# Side-chain swaps in a nanobody against an intradiol ring-cleavage dioxygenase domain

The starting design was a 119-residue nanobody set against strands and adjoining loops of its target, a bacterial intradiol ring-cleavage dioxygenase domain-containing protein. All structures and binding effects described here were computed, not measured.

Target: MGPFYKPGAPYRHSVGTGYLLFGTVKSAEDCSPIPAATVELWMTGPEGRYGDEWWATLFSAKNGTYYFTSHAPTEFGSRRPHIHIRVTAEGFKPMVTQHYPVKDAGEGQFDLILIPLAVLD

Starting nanobody: QVQLVESGGGLVQAGGSLRLSCTASGRNISDSIVAWFRQAPGKEREFLATVLSDEDQTYYMDSVKGRFTISRDKGKNTVYLQMDSLKPEDTAVYYCTALLPGKKSTLYWGQGTQVTVSS

Modelled complex:
Amino acid sequence: MGPFYKPGAPYRHSVGTGYLLFGTVKSAEDCSPIPAATVELWMTGPEGRYGDEWWATLFSAKNGTYYFTSHAPTEFGSRRPHIHIRVTAEGFKPMVTQHYPVKDAGEGQFDLILIPLAVLD
Amino acid sequence: QVQLVESGGGLVQAGGSLRLSCTASGRNISDSIVAWFRQAPGKEREFLATVLSDEDQTYYMDSVKGRFTISRDKGKNTVYLQMDSLKPEDTAVYYCTALLPGKKSTLYWGQGTQVTVSS
């Protein structure tokens, strides 16, 4: 996880207007959808700074899908615009990844693939 | 094929109410995230509210919280947006969306319904 992750972001589906991120949370084992997964998202604000306003916690639906809206991600310094994502679900390893929007796209489809926990003796 | 059809828009005086409907055909959306957006002239499309597959999991933007209520009729494959205490600033085309899984998840949009709130 990057240096700007903080747990406990409030439940919200939006931090802004201009970009729509959506996808399905799926099991790596069989691509089956994972309902009720916790999806945490954080990104820089429009001025290029992290802060509490740009974090969200949301959940996948029964059909495994999630969505999130934000301001249009912008370049800052040498780093490409991106959205950090942490996904957890019962029975799966936690996963952290980054979504890189296509330039000038108003939306992006991005599936979140979780690896089942190993069966322990 | 999935189609979403919004209805219930129209002209209403400030302080009035309207109920928008979003009815799906082709696939059942009872397990889907459904969201409402709006777009006023010259503005970006704005997210308003969503309901997840469980009717207890709703989320509203502050601009509409307490005035708008999203609900679902699973038997009619329909989601509603009850809009109360309407303001001229609510004038826009209102769109519903449904998000369905597949090999790639697909976001379906309705054609939109016009809401005009007169002062």

Numbering is sequential along each chain, rather than by an antibody scheme. The binder's CDR1 met target K62, N63, Y66 and Y67, while CDR2 reached from the target's Y11–H13 loop to F59 and K62. CDR3 lay across strands bearing target F22, T65 and Q109, and framework residues F37 and F47 added contacts around target T69. Each trial made swaps in the binder and was compared with the template, the best design up to that point.

## 1. D31G and Y59R

With D31G in CDR1 and Y59R in CDR2, predicted affinity fell sharply. Binder D31 had rested against target K62 and shared a backbone hydrogen bond with N63; glycine only grazed N63. Binder Y59 had covered target Y11, R12 and H13, whereas arginine kept only Y11. Either loss could have contributed.

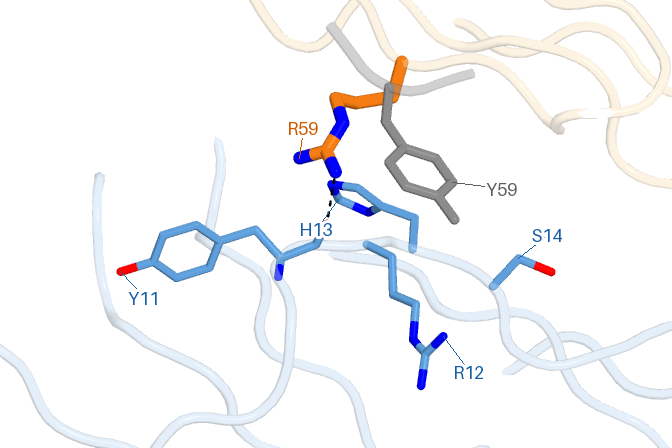
Y59R near target Y11, R12, H13 and S14, with the old side chain gray, the new one orange and target residues blue. These views use one predicted model apiece and draw its polar contacts as dashes; a bond that most other predictions lack is treated as absent in the text.

## 2. D31G and I33F

The CDR1 pair D31G and I33F was predicted to be strongly deleterious. Glycine kept a backbone bond to target N63 but lost K62. At binder position 33, the larger ring exchanged target A61 and Y66 for F22 and T65, retaining Y67. The nanobody settled differently, possibly to accommodate that bulk.

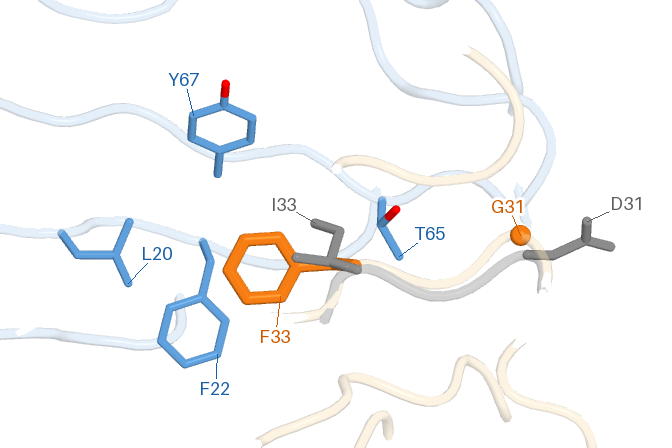
I33F and D31G with target L20, F22, T65 and Y67, the old binder laid onto the new pose.

## 3. L52Y and P101A

Predicted affinity rose with L52Y in CDR2 and P101A in CDR3. The leucine had touched only target F59. Tyrosine spanned target H13, F59 and A61 and hydrogen-bonded to H13 and the F59 backbone, plausibly because it combines a broad ring with a polar tip. Alanine kept proline's contact with target N63 but lost T65. Their separate contributions were unresolved, and both swaps entered the template.

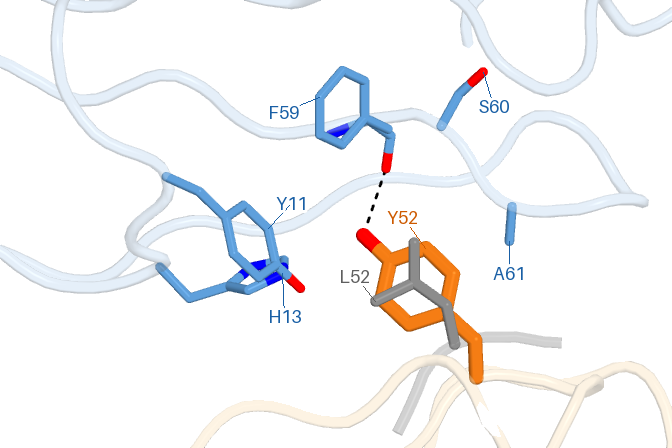
L52Y with target Y11, H13, F59, S60 and A61.

## 4. A35V and S105N

Combining A35V in CDR1 with S105N in CDR3 greatly decreased predicted affinity. Valine touched target Y67, as alanine had. Binder S105 had sat against target G23 and hydrogen-bonded to Q109; asparagine bonded to T24 and D111 instead. Binder K103 also lost its backbone bond to target K26, suggesting a disturbed CDR3.

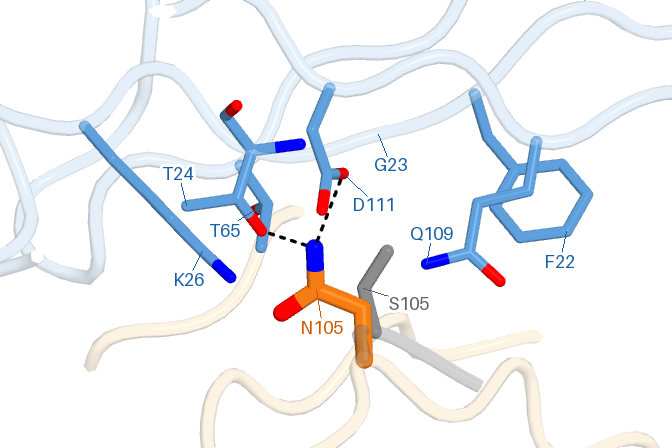
S105N with target G23, T24, K26, Q109 and D111.

## 5. I33R and Y59S

Predicted affinity dropped steeply under I33R and Y59S. No reliable placement of the binder emerged, so new contacts could not be read. Introducing a charge beside target Y66 and Y67, or removing the ring that covered target Y11–H13, might have been responsible.

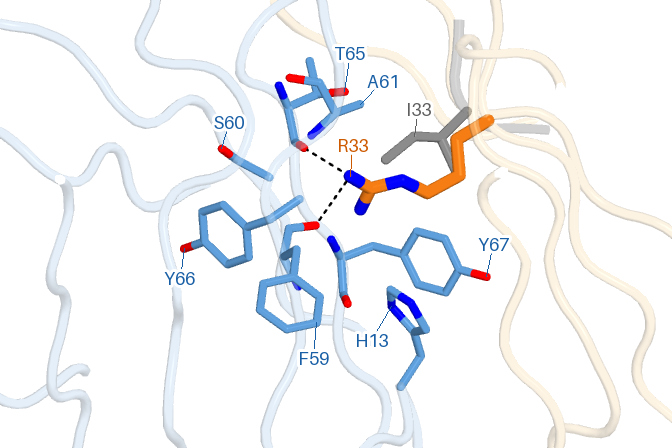
I33R with target A61, T65, Y66 and Y67.

## 6. Y52V and Y59T

Two CDR2 swaps, Y52V and Y59T, brought a large decrease in predicted affinity. Valine retained only target A61 and neither of the tyrosine's hydrogen bonds, and threonine retained only target R12. These short, branched side chains apparently could not cover the same surface.

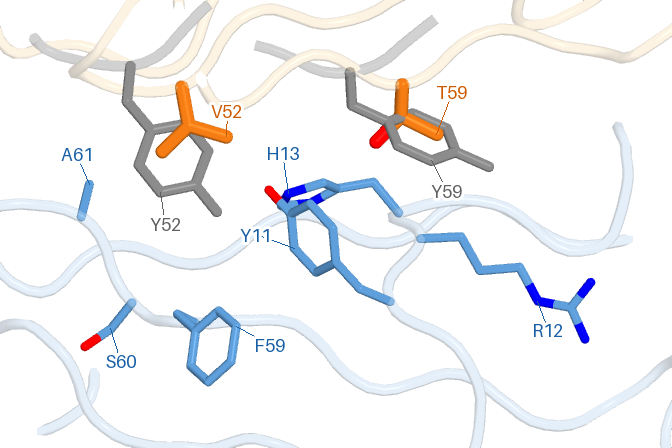
Y52V and Y59T with target Y11, R12, H13, F59 and A61.

## 7. Y52F and S105K

Y52F with S105K was predicted to be highly deleterious. The complex was too uncertain to assign contacts. Phenylalanine lacked the hydroxyl available for bonding near target H13 and F59, while lysine put a long, charged chain where serine had fitted against target G23.

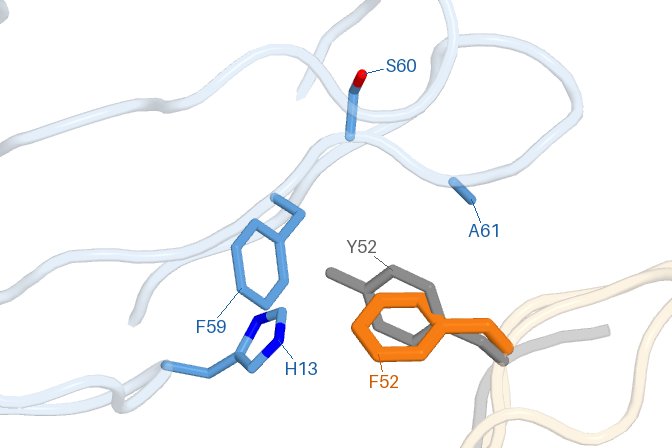
Y52F with target H13, F59, S60 and A61.

## 8. S32A and Y52R

After S32A in CDR1 and Y52R, predicted affinity fell far below the template's. Alanine, like serine, only brushed target N63. Arginine hydrogen-bonded to the backbone of target F59 and S60 and still touched A61, but lost H13 altogether. Backbone bonds alone seemed a poor substitute for tyrosine's contacts.

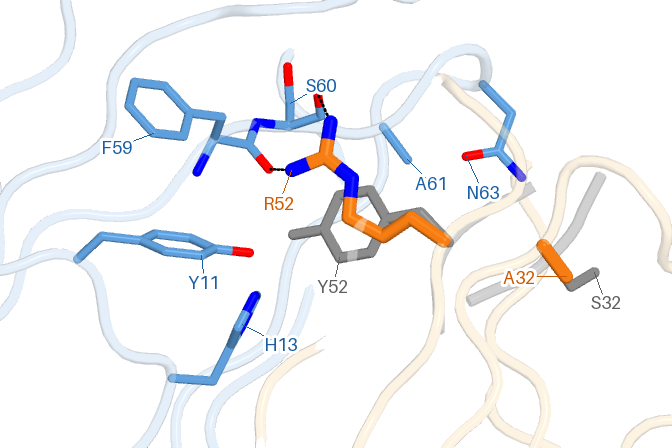
Y52R and S32A with target H13, F59, S60, A61 and N63.

## 9. S53Q and L99V

S53Q in CDR2 and L99V in CDR3 were together predicted to be beneficial. Serine had scarcely reached target K62, whereas the longer glutamine lay against it and hydrogen-bonded to its backbone. Valine kept leucine's contacts with target F22 and T65 but gave up Y67. Elsewhere, binder T58 gained a backbone bond to target Y11, and binder S105 bonded to target D111. Both swaps were carried into the template, with neither tested alone.

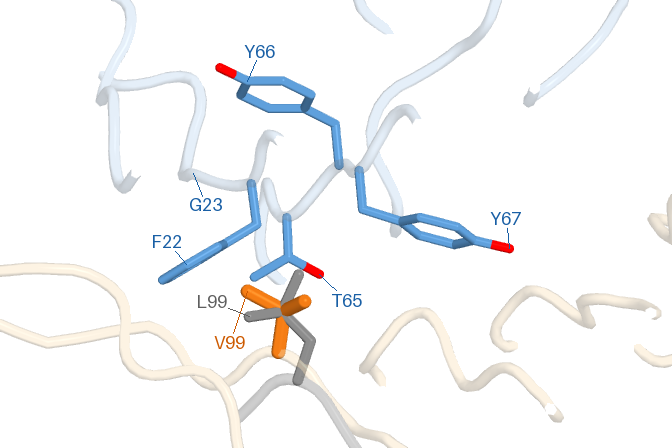
L99V with target F22, T65, Y66 and Y67.

## 10. K103Y and S105F

The CDR3 swaps K103Y and S105F lowered predicted affinity greatly. Binder K103 had made a backbone bond to target K26, but tyrosine found no lasting partner. Phenylalanine left serine's place by target G23 and D111 for T65. The whole binder moved, as might be expected if the rings did not fit.

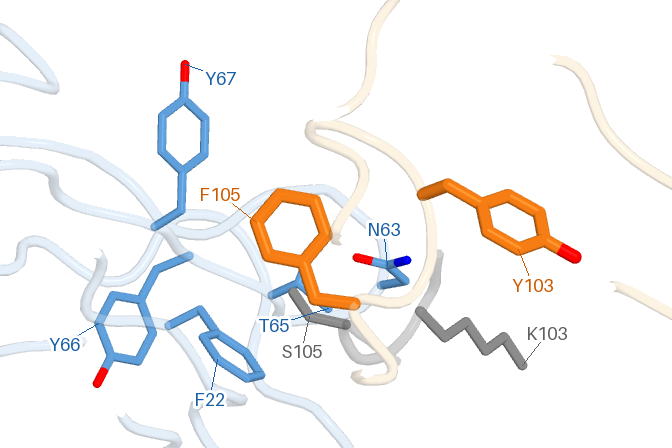
S105F and K103Y with target F22, N63, T65 and Y67, the old binder laid onto the new pose.

## 11. A35S and Y52G

A steep fall in predicted affinity followed A35S and Y52G. Serine kept alanine's contact with target Y67 and added a hydrogen bond. Glycine, however, lost the tyrosine's hold on target H13 and F59–A61, and binder D31 and Q53 lost their bonds to target K62. These losses probably outweighed the new bond.

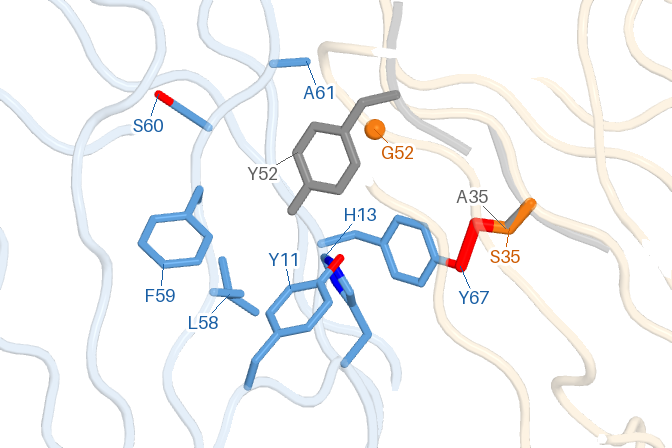
Y52G and A35S with target H13, F59, A61 and Y67.

## 12. Y52G and Y59H

When Y52G was paired with Y59H, predicted affinity decreased sharply. Glycine again left the target's H13 and F59–A61 patch without a steady partner. Histidine's smaller ring kept target R12 and H13 but not Y11, which also lost its bond to the backbone of binder T58.

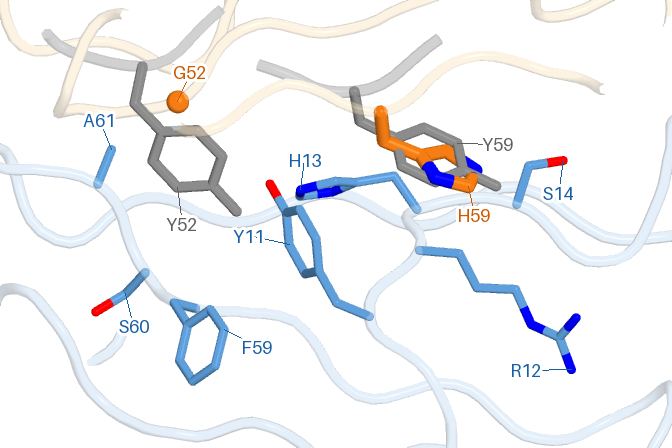
Y59H and Y52G with target Y11, R12, H13, F59 and A61.

## 13. Y59N and L107W

Y59N and the CDR3 swap L107W were predicted to be severely deleterious. The binder could not be placed with confidence, leaving the cause open. Asparagine offered less surface to target Y11–H13, and tryptophan may have been too bulky for leucine's site against target L20 and F22.

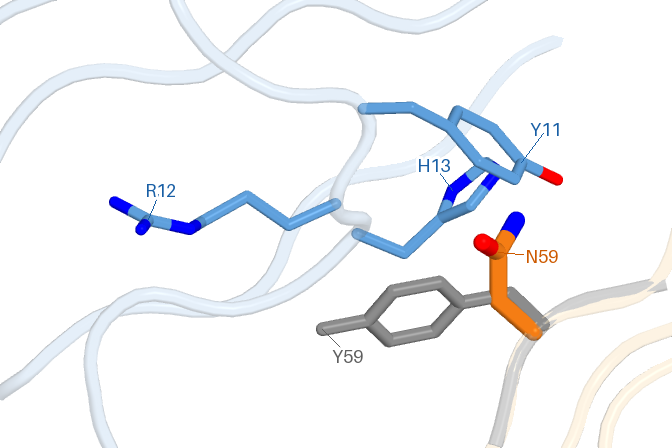
Y59N with target Y11, R12 and H13, the variant laid onto the earlier design's pose.

## 14. Y59F and A101H

The pair Y59F and A101H was predicted to be neutral, and the template was kept. Phenylalanine preserved the contacts with target Y11, R12 and H13, suggesting that the ring mattered more here than the hydroxyl. Histidine leaned on target T24 and N63, which alanine had only skimmed, without evident advantage.

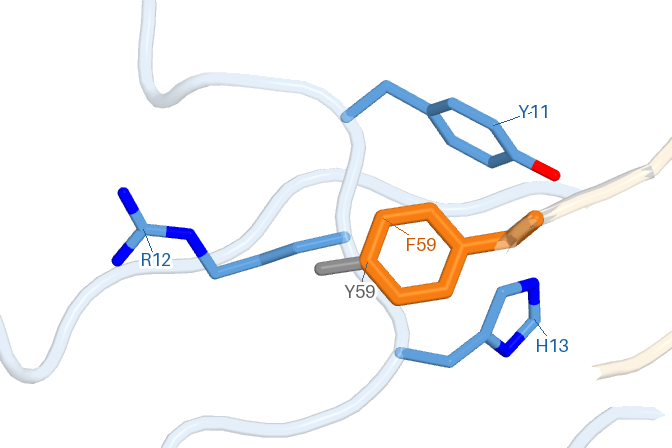
Y59F with target Y11, R12 and H13.

## 15. Y52F and Q53L

Predicted affinity fell heavily with the adjacent swaps Y52F and Q53L. Phenylalanine still touched target H13, F59 and A61 but made neither of tyrosine's hydrogen bonds. Leucine lost glutamine's hold on target K62, and binder D31 lost its salt bridge to that lysine. This stretch appeared to need polar groups as well as nonpolar contact.

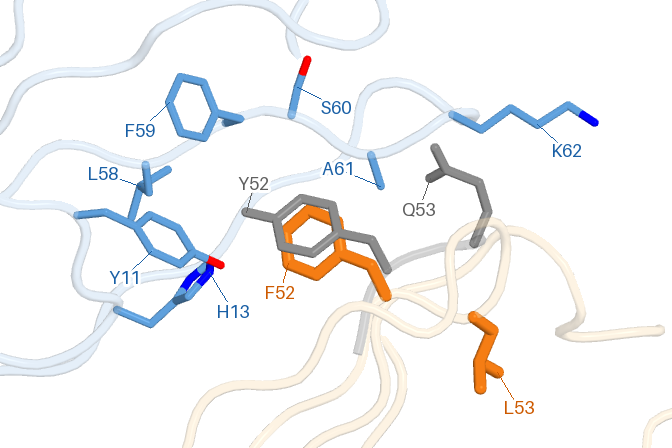
Y52F and Q53L with target H13, F59, A61 and K62.

## 16. D31S and Y59Q

D31S with Y59Q decreased predicted affinity, though not drastically. Serine kept the contact with target K62 and the backbone bond to N63, but not the salt bridge. Glutamine still lay along target Y11 and R12 and bonded to the H13 backbone, perhaps partly replacing the ring. Binder T58 and M61 lost their links to the same target loop.

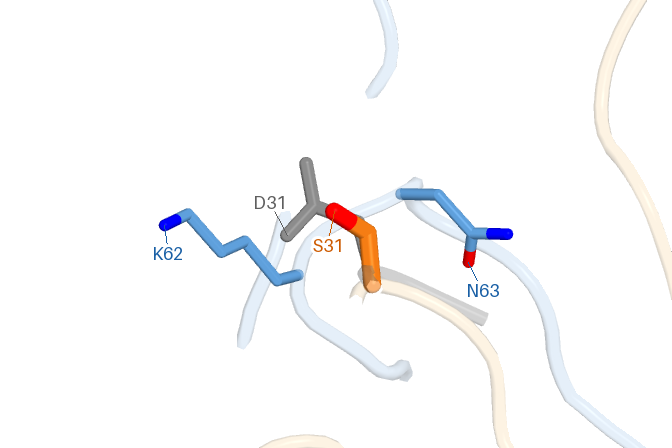
D31S with target K62 and N63.

## 17. D31Q and A101F

Predicted affinity was essentially unchanged by D31Q and A101F, which were not adopted. Glutamine gave up the salt bridge but stayed against target K62 and N63, with backbone bonds to both. Phenylalanine reached well beyond alanine, to target T24, K26, S32, P33 and N63. The added surface was either unimportant or offset by the other swap.

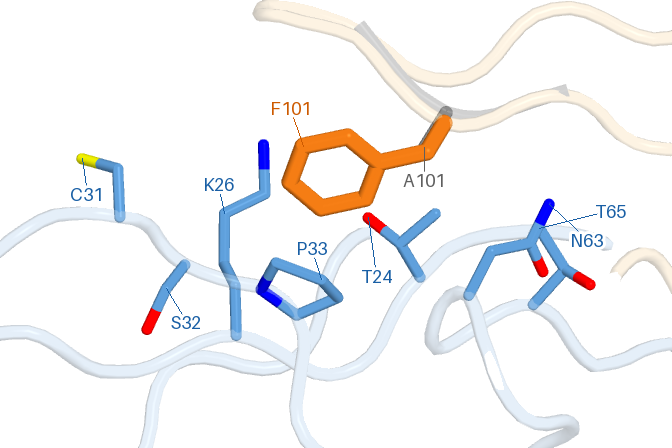
A101F with target T24, K26, S32, P33 and N63.

## 18. T50M and S105L

T50M in CDR2 and S105L produced a large fall in predicted affinity. Methionine kept target H13 but lost threonine's contact and hydrogen bond with Y67. Leucine touched target F22, G23, T65 and Q109, yet could not make serine's bond to D111. Broader nonpolar contact apparently did not compensate for the lost bonds.

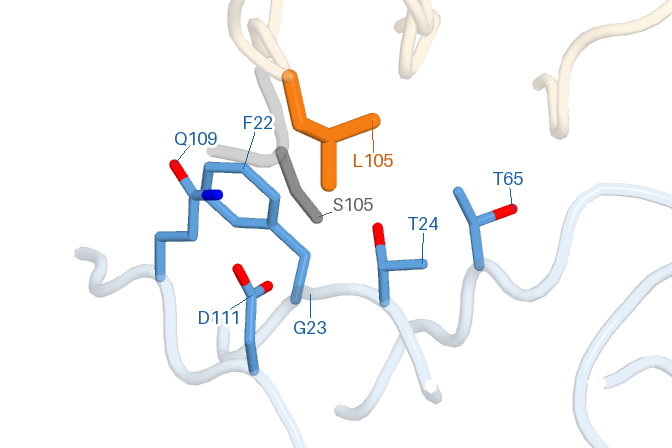
S105L with target F22, G23, T65, Q109 and D111.

## 19. D31T and K104R

D31T and the CDR3 swap K104R were predicted to be neutral, so the template stood. Threonine retained the contact with target K62 and the backbone bond to N63, without a salt bridge. Arginine hydrogen-bonded to target Q109, which lysine had hardly reached. The two changes may have been minor or may have cancelled.

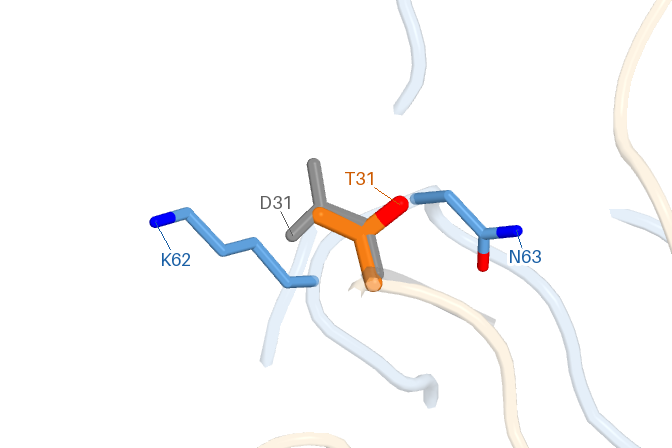
D31T with target K62 and N63.

## The resulting design

The best design was the template from trial 9, carrying L52Y, S53Q, L99V and P101A. Its predicted affinity was far higher than that of the start, and its interface was modelled with confidence.

Final nanobody: QVQLVESGGGLVQAGGSLRLSCTASGRNISDSIVAWFRQAPGKEREFLATVYQDEDQTYYMDSVKGRFTISRDKGKNTVYLQMDSLKPEDTAVYYCTAVLAGKKSTLYWGQGTQVTVSS

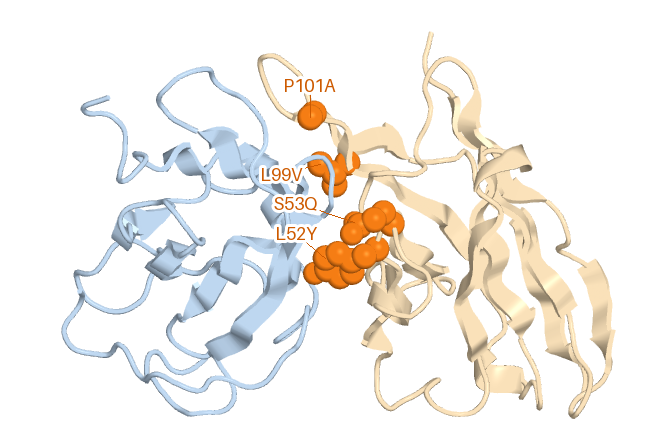
The whole final complex, with the target pale blue, the binder pale orange and side chains that differ from the start as orange spheres.

## What the target wants from a binder

Because swaps came in pairs, these preferences are inferences. Most clearly, the predictions favored two aromatic residues in CDR2. Binder position 52 suited tyrosine, with its ring against target H13 and F59–A61 and hydrogen bonds to H13 and the F59 backbone. Position 59 suited tyrosine or phenylalanine across target Y11–H13. Nearby, the favored design used binder Q53 to reach the target K62 backbone and T50 to bond with target Y67.

At binder position 105, the predictions favored a small serine against target G23, within bonding reach of D111 or Q109. Aliphatic residues at binder positions 33, 99 and 107 covered the target surface formed by L20, F22 and T65–Y67. Position 31 tolerated aspartate, glutamine or threonine, so contact with target K62 and a backbone bond to N63 seemed to matter more than charge. Positions 101 and 104 appeared permissive.

The predictions argued against replacing Y52, removing the six-membered ring at 59, enlarging S105 or placing glycine at 31. On thinner evidence, they also disfavored bulkier residues at binder positions 33 and 107, and nonpolar replacements for the hydrogen-bonding side chains at 50 and 53.